Design review of a minibinder against a Bacteroidota oxidoreductase domain

The target was a Gfo/Idh/MocA-like oxidoreductase N-terminal domain-containing protein from Bacteroidota, and the sequence used may be one domain of it. Its site combined a hydrophobic face rich in phenylalanine with a neighboring strand available for backbone pairing.

Target sequence: MNQILNVGLASFGMSGRVFHAPFIANHSFFKLYAIVERSNNYSREKYPQSKLYRSFDELLNDEAIDLIVVNTPVQTHYDFAKKALLHKKMYWLKNHLPQMATKPKNSIN

Starting binder, 76 residues: EEEEEEEDEGERIEVYYEEEEDDEETRRFVAELREEASRVRTRRSQRRTFASLMLKIHRFLSKSKLKIRFILIVIN

All structures and outcomes here were computed rather than measured, so every effect on binding is a prediction.

At the start, the binder's second helix laid F50, M54, H58 and L61 across target F19, F23, F29, F30 and L5. Along its second strand and tail, binder I71, I73 and I75 made backbone hydrogen bonds to the target strand at D66, I68 and V70. Each step changed the binder that was then the running best, and changes were carried forward only where stated.

Step 1 changed I to R at position 57 and I to W at position 71, and predicted affinity decreased sharply. Binder I57 had grazed target L5 and L67, while binder I71 had paired with the target strand and leaned on L67. The variant could not be placed reliably. A charge and a bulky ring may have fitted poorly near these leucines, but their effects were not separated.

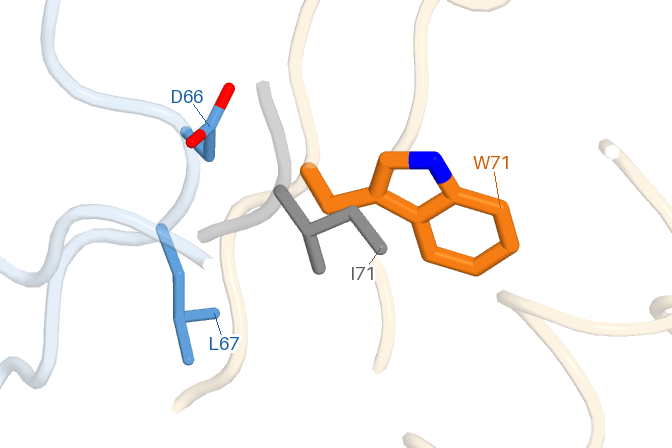
I to W at binder position 71 near target D66 and L67, with the old side chain gray, the new one orange and target residues blue. Each close-up shows one of several predicted models, with close polar atoms joined by dashes; a bond that most other predictions lack is treated as absent in the text.

Step 2, E to A at position 19, was computed to be favorable and became the running best. Neither side chain held a steady contact with the target, although neighboring binder E18 now rested against target K88. The benefit was presumably indirect, and the contacts did not establish its cause.

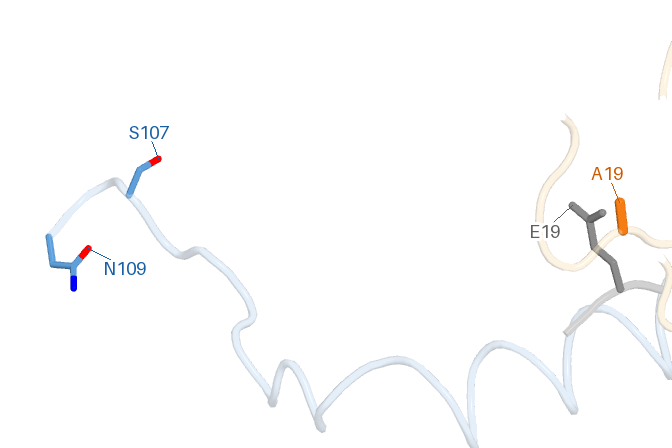
E to A at binder position 19, with target S107 and N109.

Step 3 combined E to L at position 6, E to R at position 18, L to M at position 61 and L to F at position 72, and ranked about level with the running best. Binder L6 reached target V74, R18 gave up target K88, and M61 stayed on target L5. The pose shifted so that binder F72 paired its backbone with target I68 and V70, which the leucine had simply lain against. Gains and losses apparently canceled.

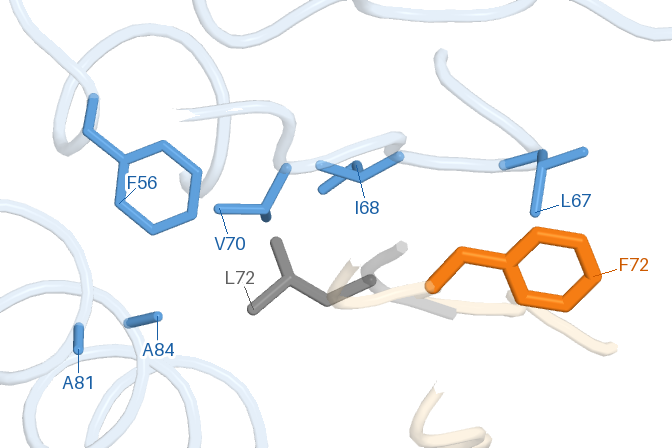
L to F at binder position 72, with target L67, I68, V70 and nearby residues.

In step 4, S to Q at position 62 left predicted affinity essentially unchanged. The serine had only brushed target Q3, whereas the longer glutamine hydrogen-bonded to target N2. Binder H58 lost its bond to the backbone of target Q3, which may have offset the gain.

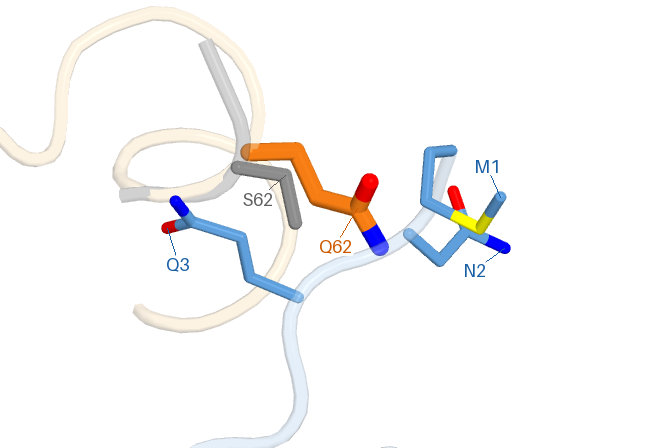
S to Q at binder position 62, with target M1, N2 and Q3.

Step 5 made D to N at position 8, A to E at position 19, L to F at position 55 and S to A at position 62, a set computed to be roughly neutral. Binder L55 had touched target F29, and phenylalanine extended that contact to F23, H27 and F30. The backbone of binder A62 bonded to target Q3, while positions 8 and 19 made no steady contact. Undoing step 2 might have masked a benefit from the added ring.

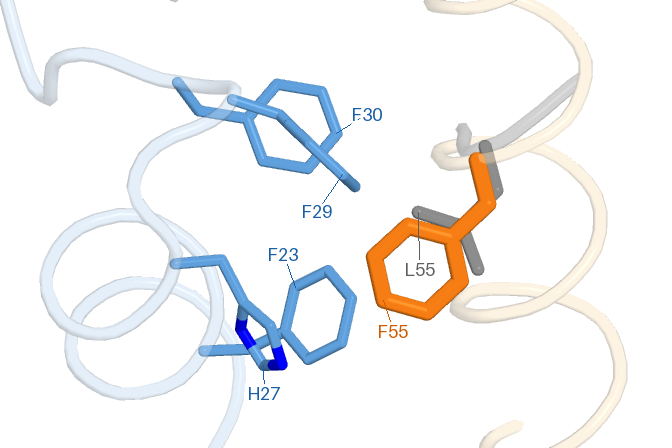
L to F at binder position 55, with target F23, H27, F29 and F30.

Step 6 changed E to H at position 7 and N to Q at position 76, with little effect on the ranking. Binder position 7 remained off the interface. At position 76, glutamine kept touching target H77 but traded the hydrogen bond to it for contact with target V74, seemingly an even exchange.

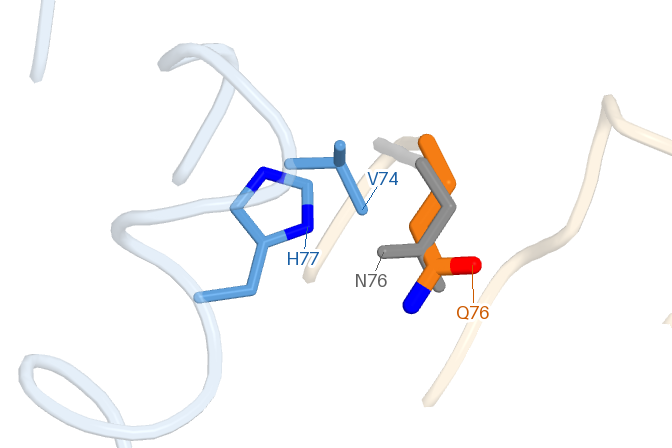
N to Q at binder position 76, with target V74 and H77.

Step 7 brought E to D at position 4, A to P at position 51, S to Q at position 62 and I to H at position 75. The calculation favored the set, and it became the running best. Binder D4 made no steady contact, P51 added target F19 to the existing contact with F23, and Q62 bonded to the backbone of target Q3. Binder I75 had touched target H20 and paired with V70, whereas histidine lay against target H77 and hydrogen-bonded to it. The pose shifted, with binder I71 releasing target D66 and L67 and binder R69 bonding to the backbone of target L60. This suggested a new register, meaning a different alignment of the paired strands, though no single change could be credited with the gain.

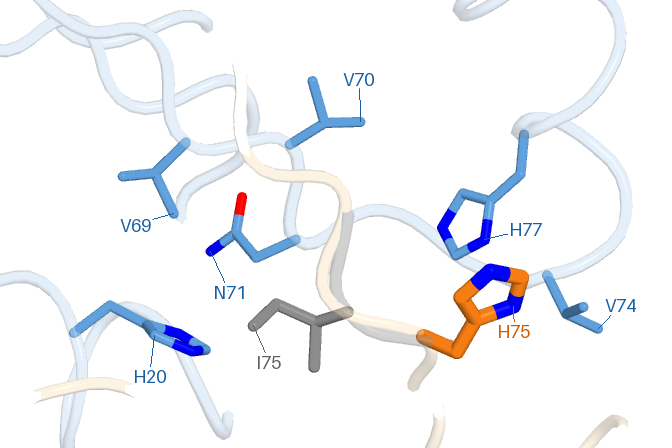
I to H at binder position 75, with target H20, V70, V74 and H77.

With H to L at position 58 and I to L at position 73 in step 8, predicted affinity increased, and both changes joined the running best. Binder L58 lost histidine's bond to the backbone of target Q3 but remained among target L5, F29 and F30. Binder L73 met target V70, H77 and A81 just as isoleucine had, and binder H75 gained target V74. Leucine may have suited the oily surroundings of position 58 or the shape of the space at 73, but the two were not tested apart.

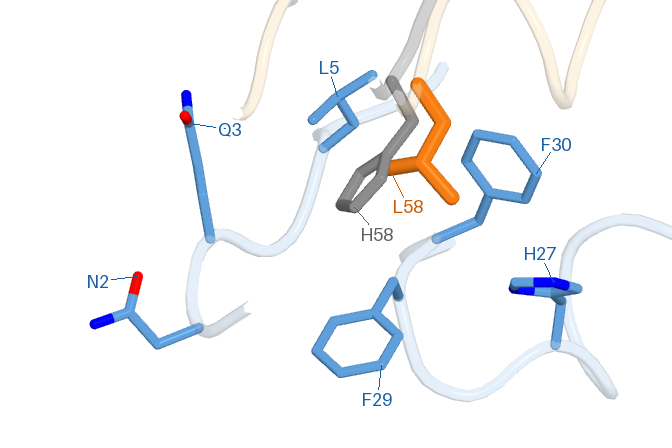
H to L at binder position 58, with target Q3, L5, F29 and F30.

Step 9, E to R at position 18 and L to A at position 58, ranked lower. Binder E18 had hydrogen-bonded to target H87 and touched K88, whereas arginine lay against target K89, bringing like charges together. Binder A58 still met target F29 and F30 but no longer reached L5. Either loss could have accounted for the result.

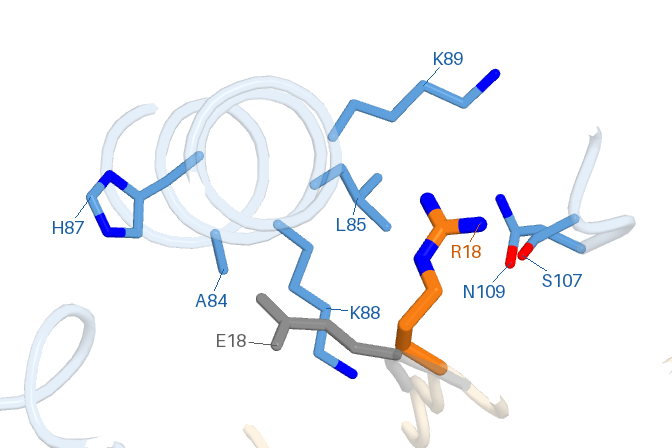
E to R at binder position 18, with target H87, K88 and K89.

Step 10 changed Q to S at position 62 and H to I at position 75, and was strongly disfavored by the calculation. Serine lost the bond to the backbone of target Q3, and isoleucine returned to target H20 and V70. The pose moved toward the starting register, and binder Y16, Y17 and E18 lost contacts with target L85, K88 and H87. Position 75 seemed the likelier cause, since serine and glutamine at 62 had been equivalent in an earlier design.

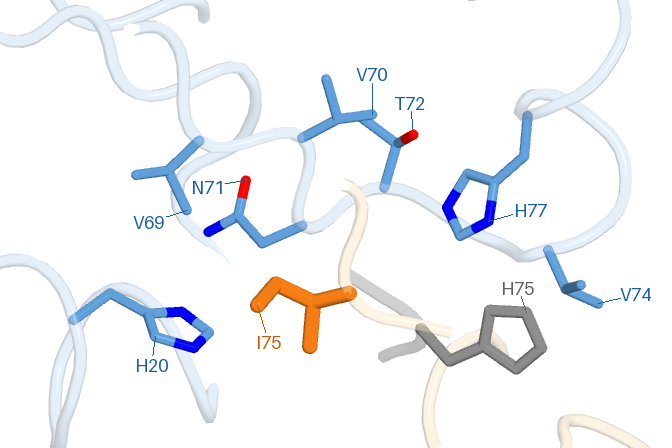
H to I at binder position 75, with target H20, V70, V74 and H77.

Step 11 combined Y to T at position 16, M to F at position 54, L to Q at position 58 and R to W at position 69, and ranked far lower. Binder Y16 had covered target A81 and L85, but threonine scarcely reached L85. Binder F54 lost target V69, and Q58 put a polar amide among hydrophobic side chains. Binder W69 lacked arginine's hydrogen bonds to the backbone of target L60 and D62. Any of these could have contributed.

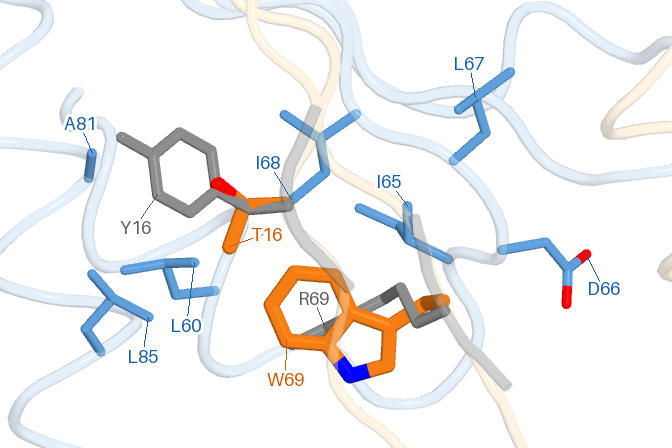
R to W at binder position 69 and Y to T at position 16, with target L60, D66, I68, A81 and L85.

In step 12, Y to H at position 16, R to D at position 47, F to Q at position 50 and L to M at position 61 were computed to be highly unfavorable. No dependable pose emerged, so the new contacts were unknown. Binder F50 had nested among target F19, H20, F23 and V69, making the loss of its ring a plausible cause, though binder Y16 had also supplied hydrophobic contact.

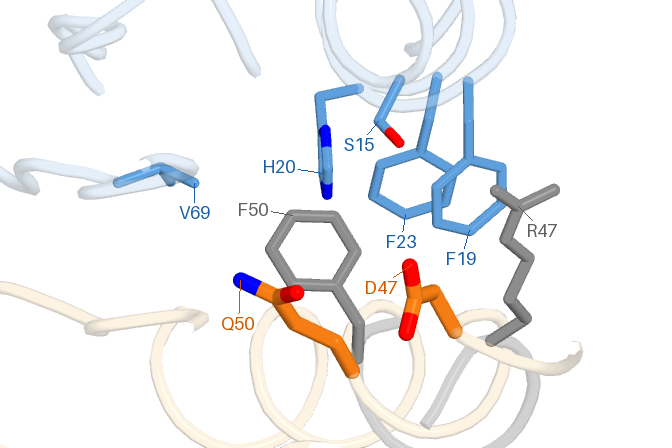
F to Q at binder position 50 and R to D at position 47, overlaid on the earlier pose, with target S15, F19, H20, F23 and V69.

Step 13 made Y to A at position 16, K to H at position 67, R to V at position 69 and H to A at position 75. Predicted affinity decreased greatly. Binder A16 lost target A81 and L85, V69 lost the bonds to target L60 and D62, and A75 only skimmed target T72, V74 and H77. Binder position 67 had been marginal already. Shortening the other three side chains probably removed support all along the sheet.

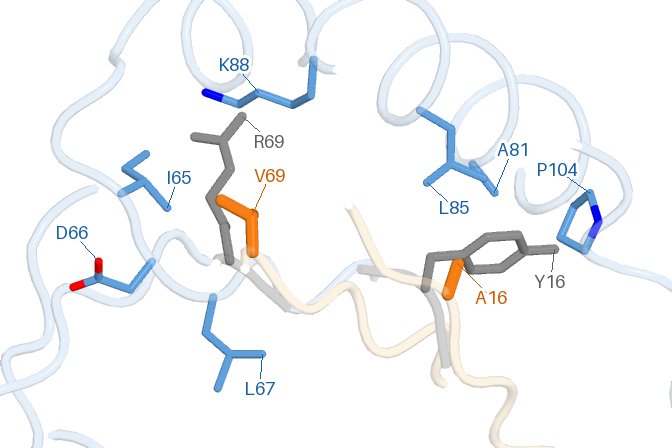
R to V at binder position 69 and Y to A at position 16, with target I65, D66, A81, L85 and K88.

Step 14, Q to L at position 62, was disfavored by the calculation. Leucine touched target Q3, but its side chain could not make glutamine's hydrogen bond to that backbone. This polar rim of the site appeared to offer little to a large hydrophobic group.

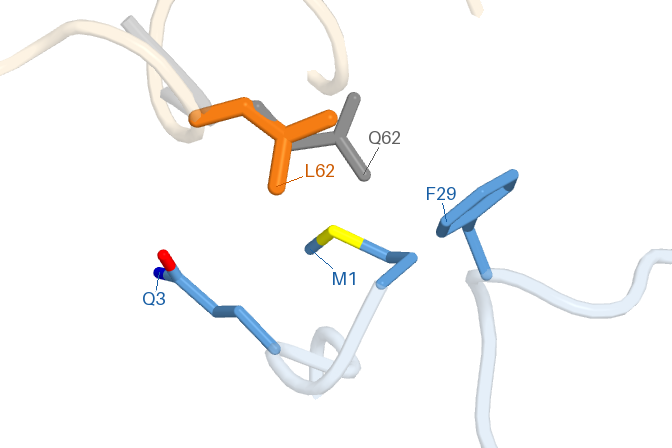
Q to L at binder position 62, with target M1, Q3 and F29.

Step 15 changed Y to M at position 16, E to R at positions 18 and 20, and F to Q at position 50, and the variant ranked much lower. Its placement was too uncertain to assign contacts. As in step 12, the rings of binder Y16 and F50 were removed together. Reversing the charge of binder E18 beside target K88 may have added to the cost.

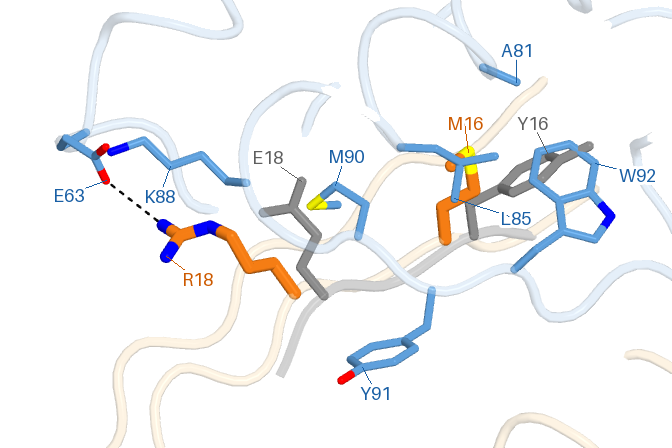
Y to M at binder position 16 and E to R at position 18, with target A81, L85, K88 and Y91.

Step 16 brought M to I at position 54, I to K at position 57, L to V at position 61 and H to R at position 75, and predicted affinity decreased steeply. Again no pose was reliable. Binder M54 had lain among target V7, F23, I24, F30, L67 and V69, with binder I57 on target L67 and L61 on target L5. Beta-branched side chains and a new charge may have disrupted this helix face, and losing binder H75 could also have mattered.

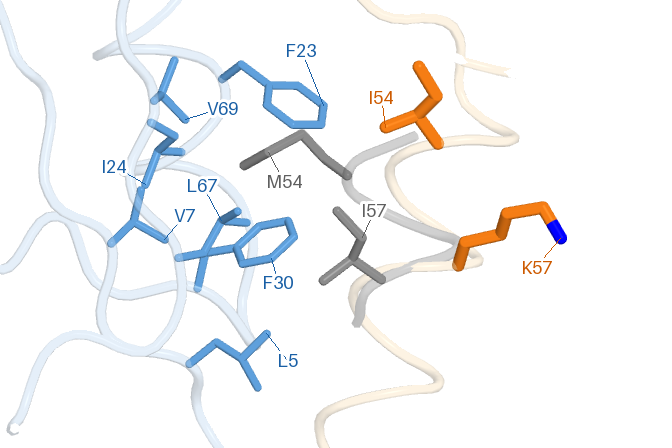
M to I at binder position 54 and I to K at position 57, overlaid on the earlier pose, with target L5, V7, F23, F30 and L67.

In step 17, H to Y at position 75 was computed to be strongly unfavorable. Histidine had rested on target V74 and H77, whereas tyrosine hydrogen-bonded to target H20, touched V69 and made backbone bonds to V70 and H77. The pose shifted, binder I71 paired with target D66 again, binder E18 lost its bond to target H87, and binder M54 lost target I24 and V69. The new local bonds apparently came at the expense of the wider fit.

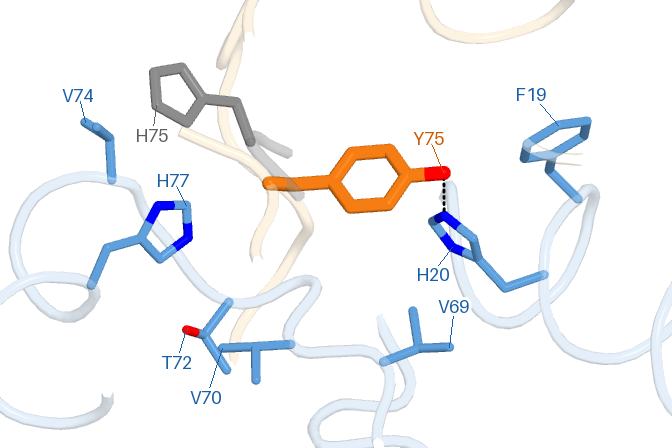
H to Y at binder position 75, with target H20, V69, V70, V74 and H77.

Step 18, F to K at position 70, ranked far lower. Binder F70 had paired its backbone with target D66 and I68, while lysine instead bonded to the backbone of target D62. In the altered pose, binder Y17 and E18 gave up their bonds to target K88 and H87 and met target L93 and M90. The phenylalanine side chain may therefore have helped hold the strand where its backbone could pair.

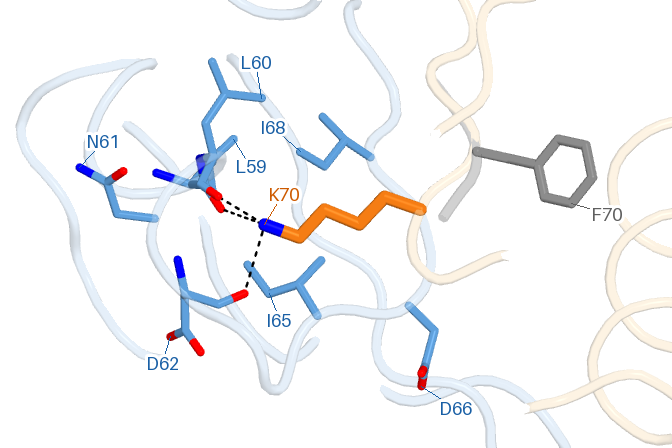
F to K at binder position 70, with the old binder overlaid on the new pose near target D62, D66 and I68.

The best design overall came from step 8. It ranked far higher than the start and had a confidently predicted interface. It carried E to D at position 4, E to A at 19, A to P at 51, H to L at 58, S to Q at 62, I to L at 73 and I to H at 75.

Final binder: EEEDEEEDEGERIEVYYEAEEDDEETRRFVAELREEASRVRTRRSQRRTFPSLMLKILRFLQKSKLKIRFILLVHN

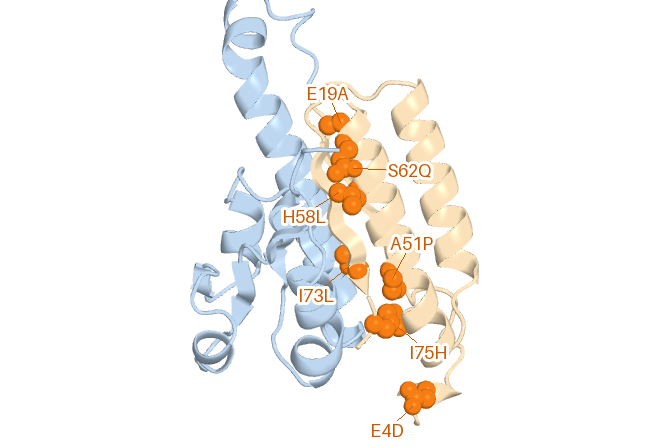
The whole final complex, with the target pale blue, the binder pale orange and side chains that differ from the start as orange spheres.

For this target, the predictions favored a hydrophobic helix face beside a paired strand. On the binder helix, that meant aromatic F50, flexible M54 and aliphatic I57, L58 and L61, with polar Q62 at the rim. Binder F70, L72 and V74 supplied the backbone pairing with target D66, I68 and V70, while binder I71 and L73 added hydrophobic contact. Around them, the favored design had R69 donating hydrogen bonds to the target backbone, Y16 covering target A81 and L85, and acidic E18 beside target H87 and K88. Histidine at binder position 75, against target V74 and H77, appeared to support this arrangement.

The clearest things to avoid, each predicted from a single change, were tyrosine at binder position 75, lysine at 70 and, less severely, leucine at 62. Combined changes argued more tentatively against polar or charged residues on the helix face, smaller side chains at 16, 58 and 69, arginine at 18 and isoleucine at 75. Overall, the predictions favored preserving the fit of helix and sheet together over adding bonds at any one position.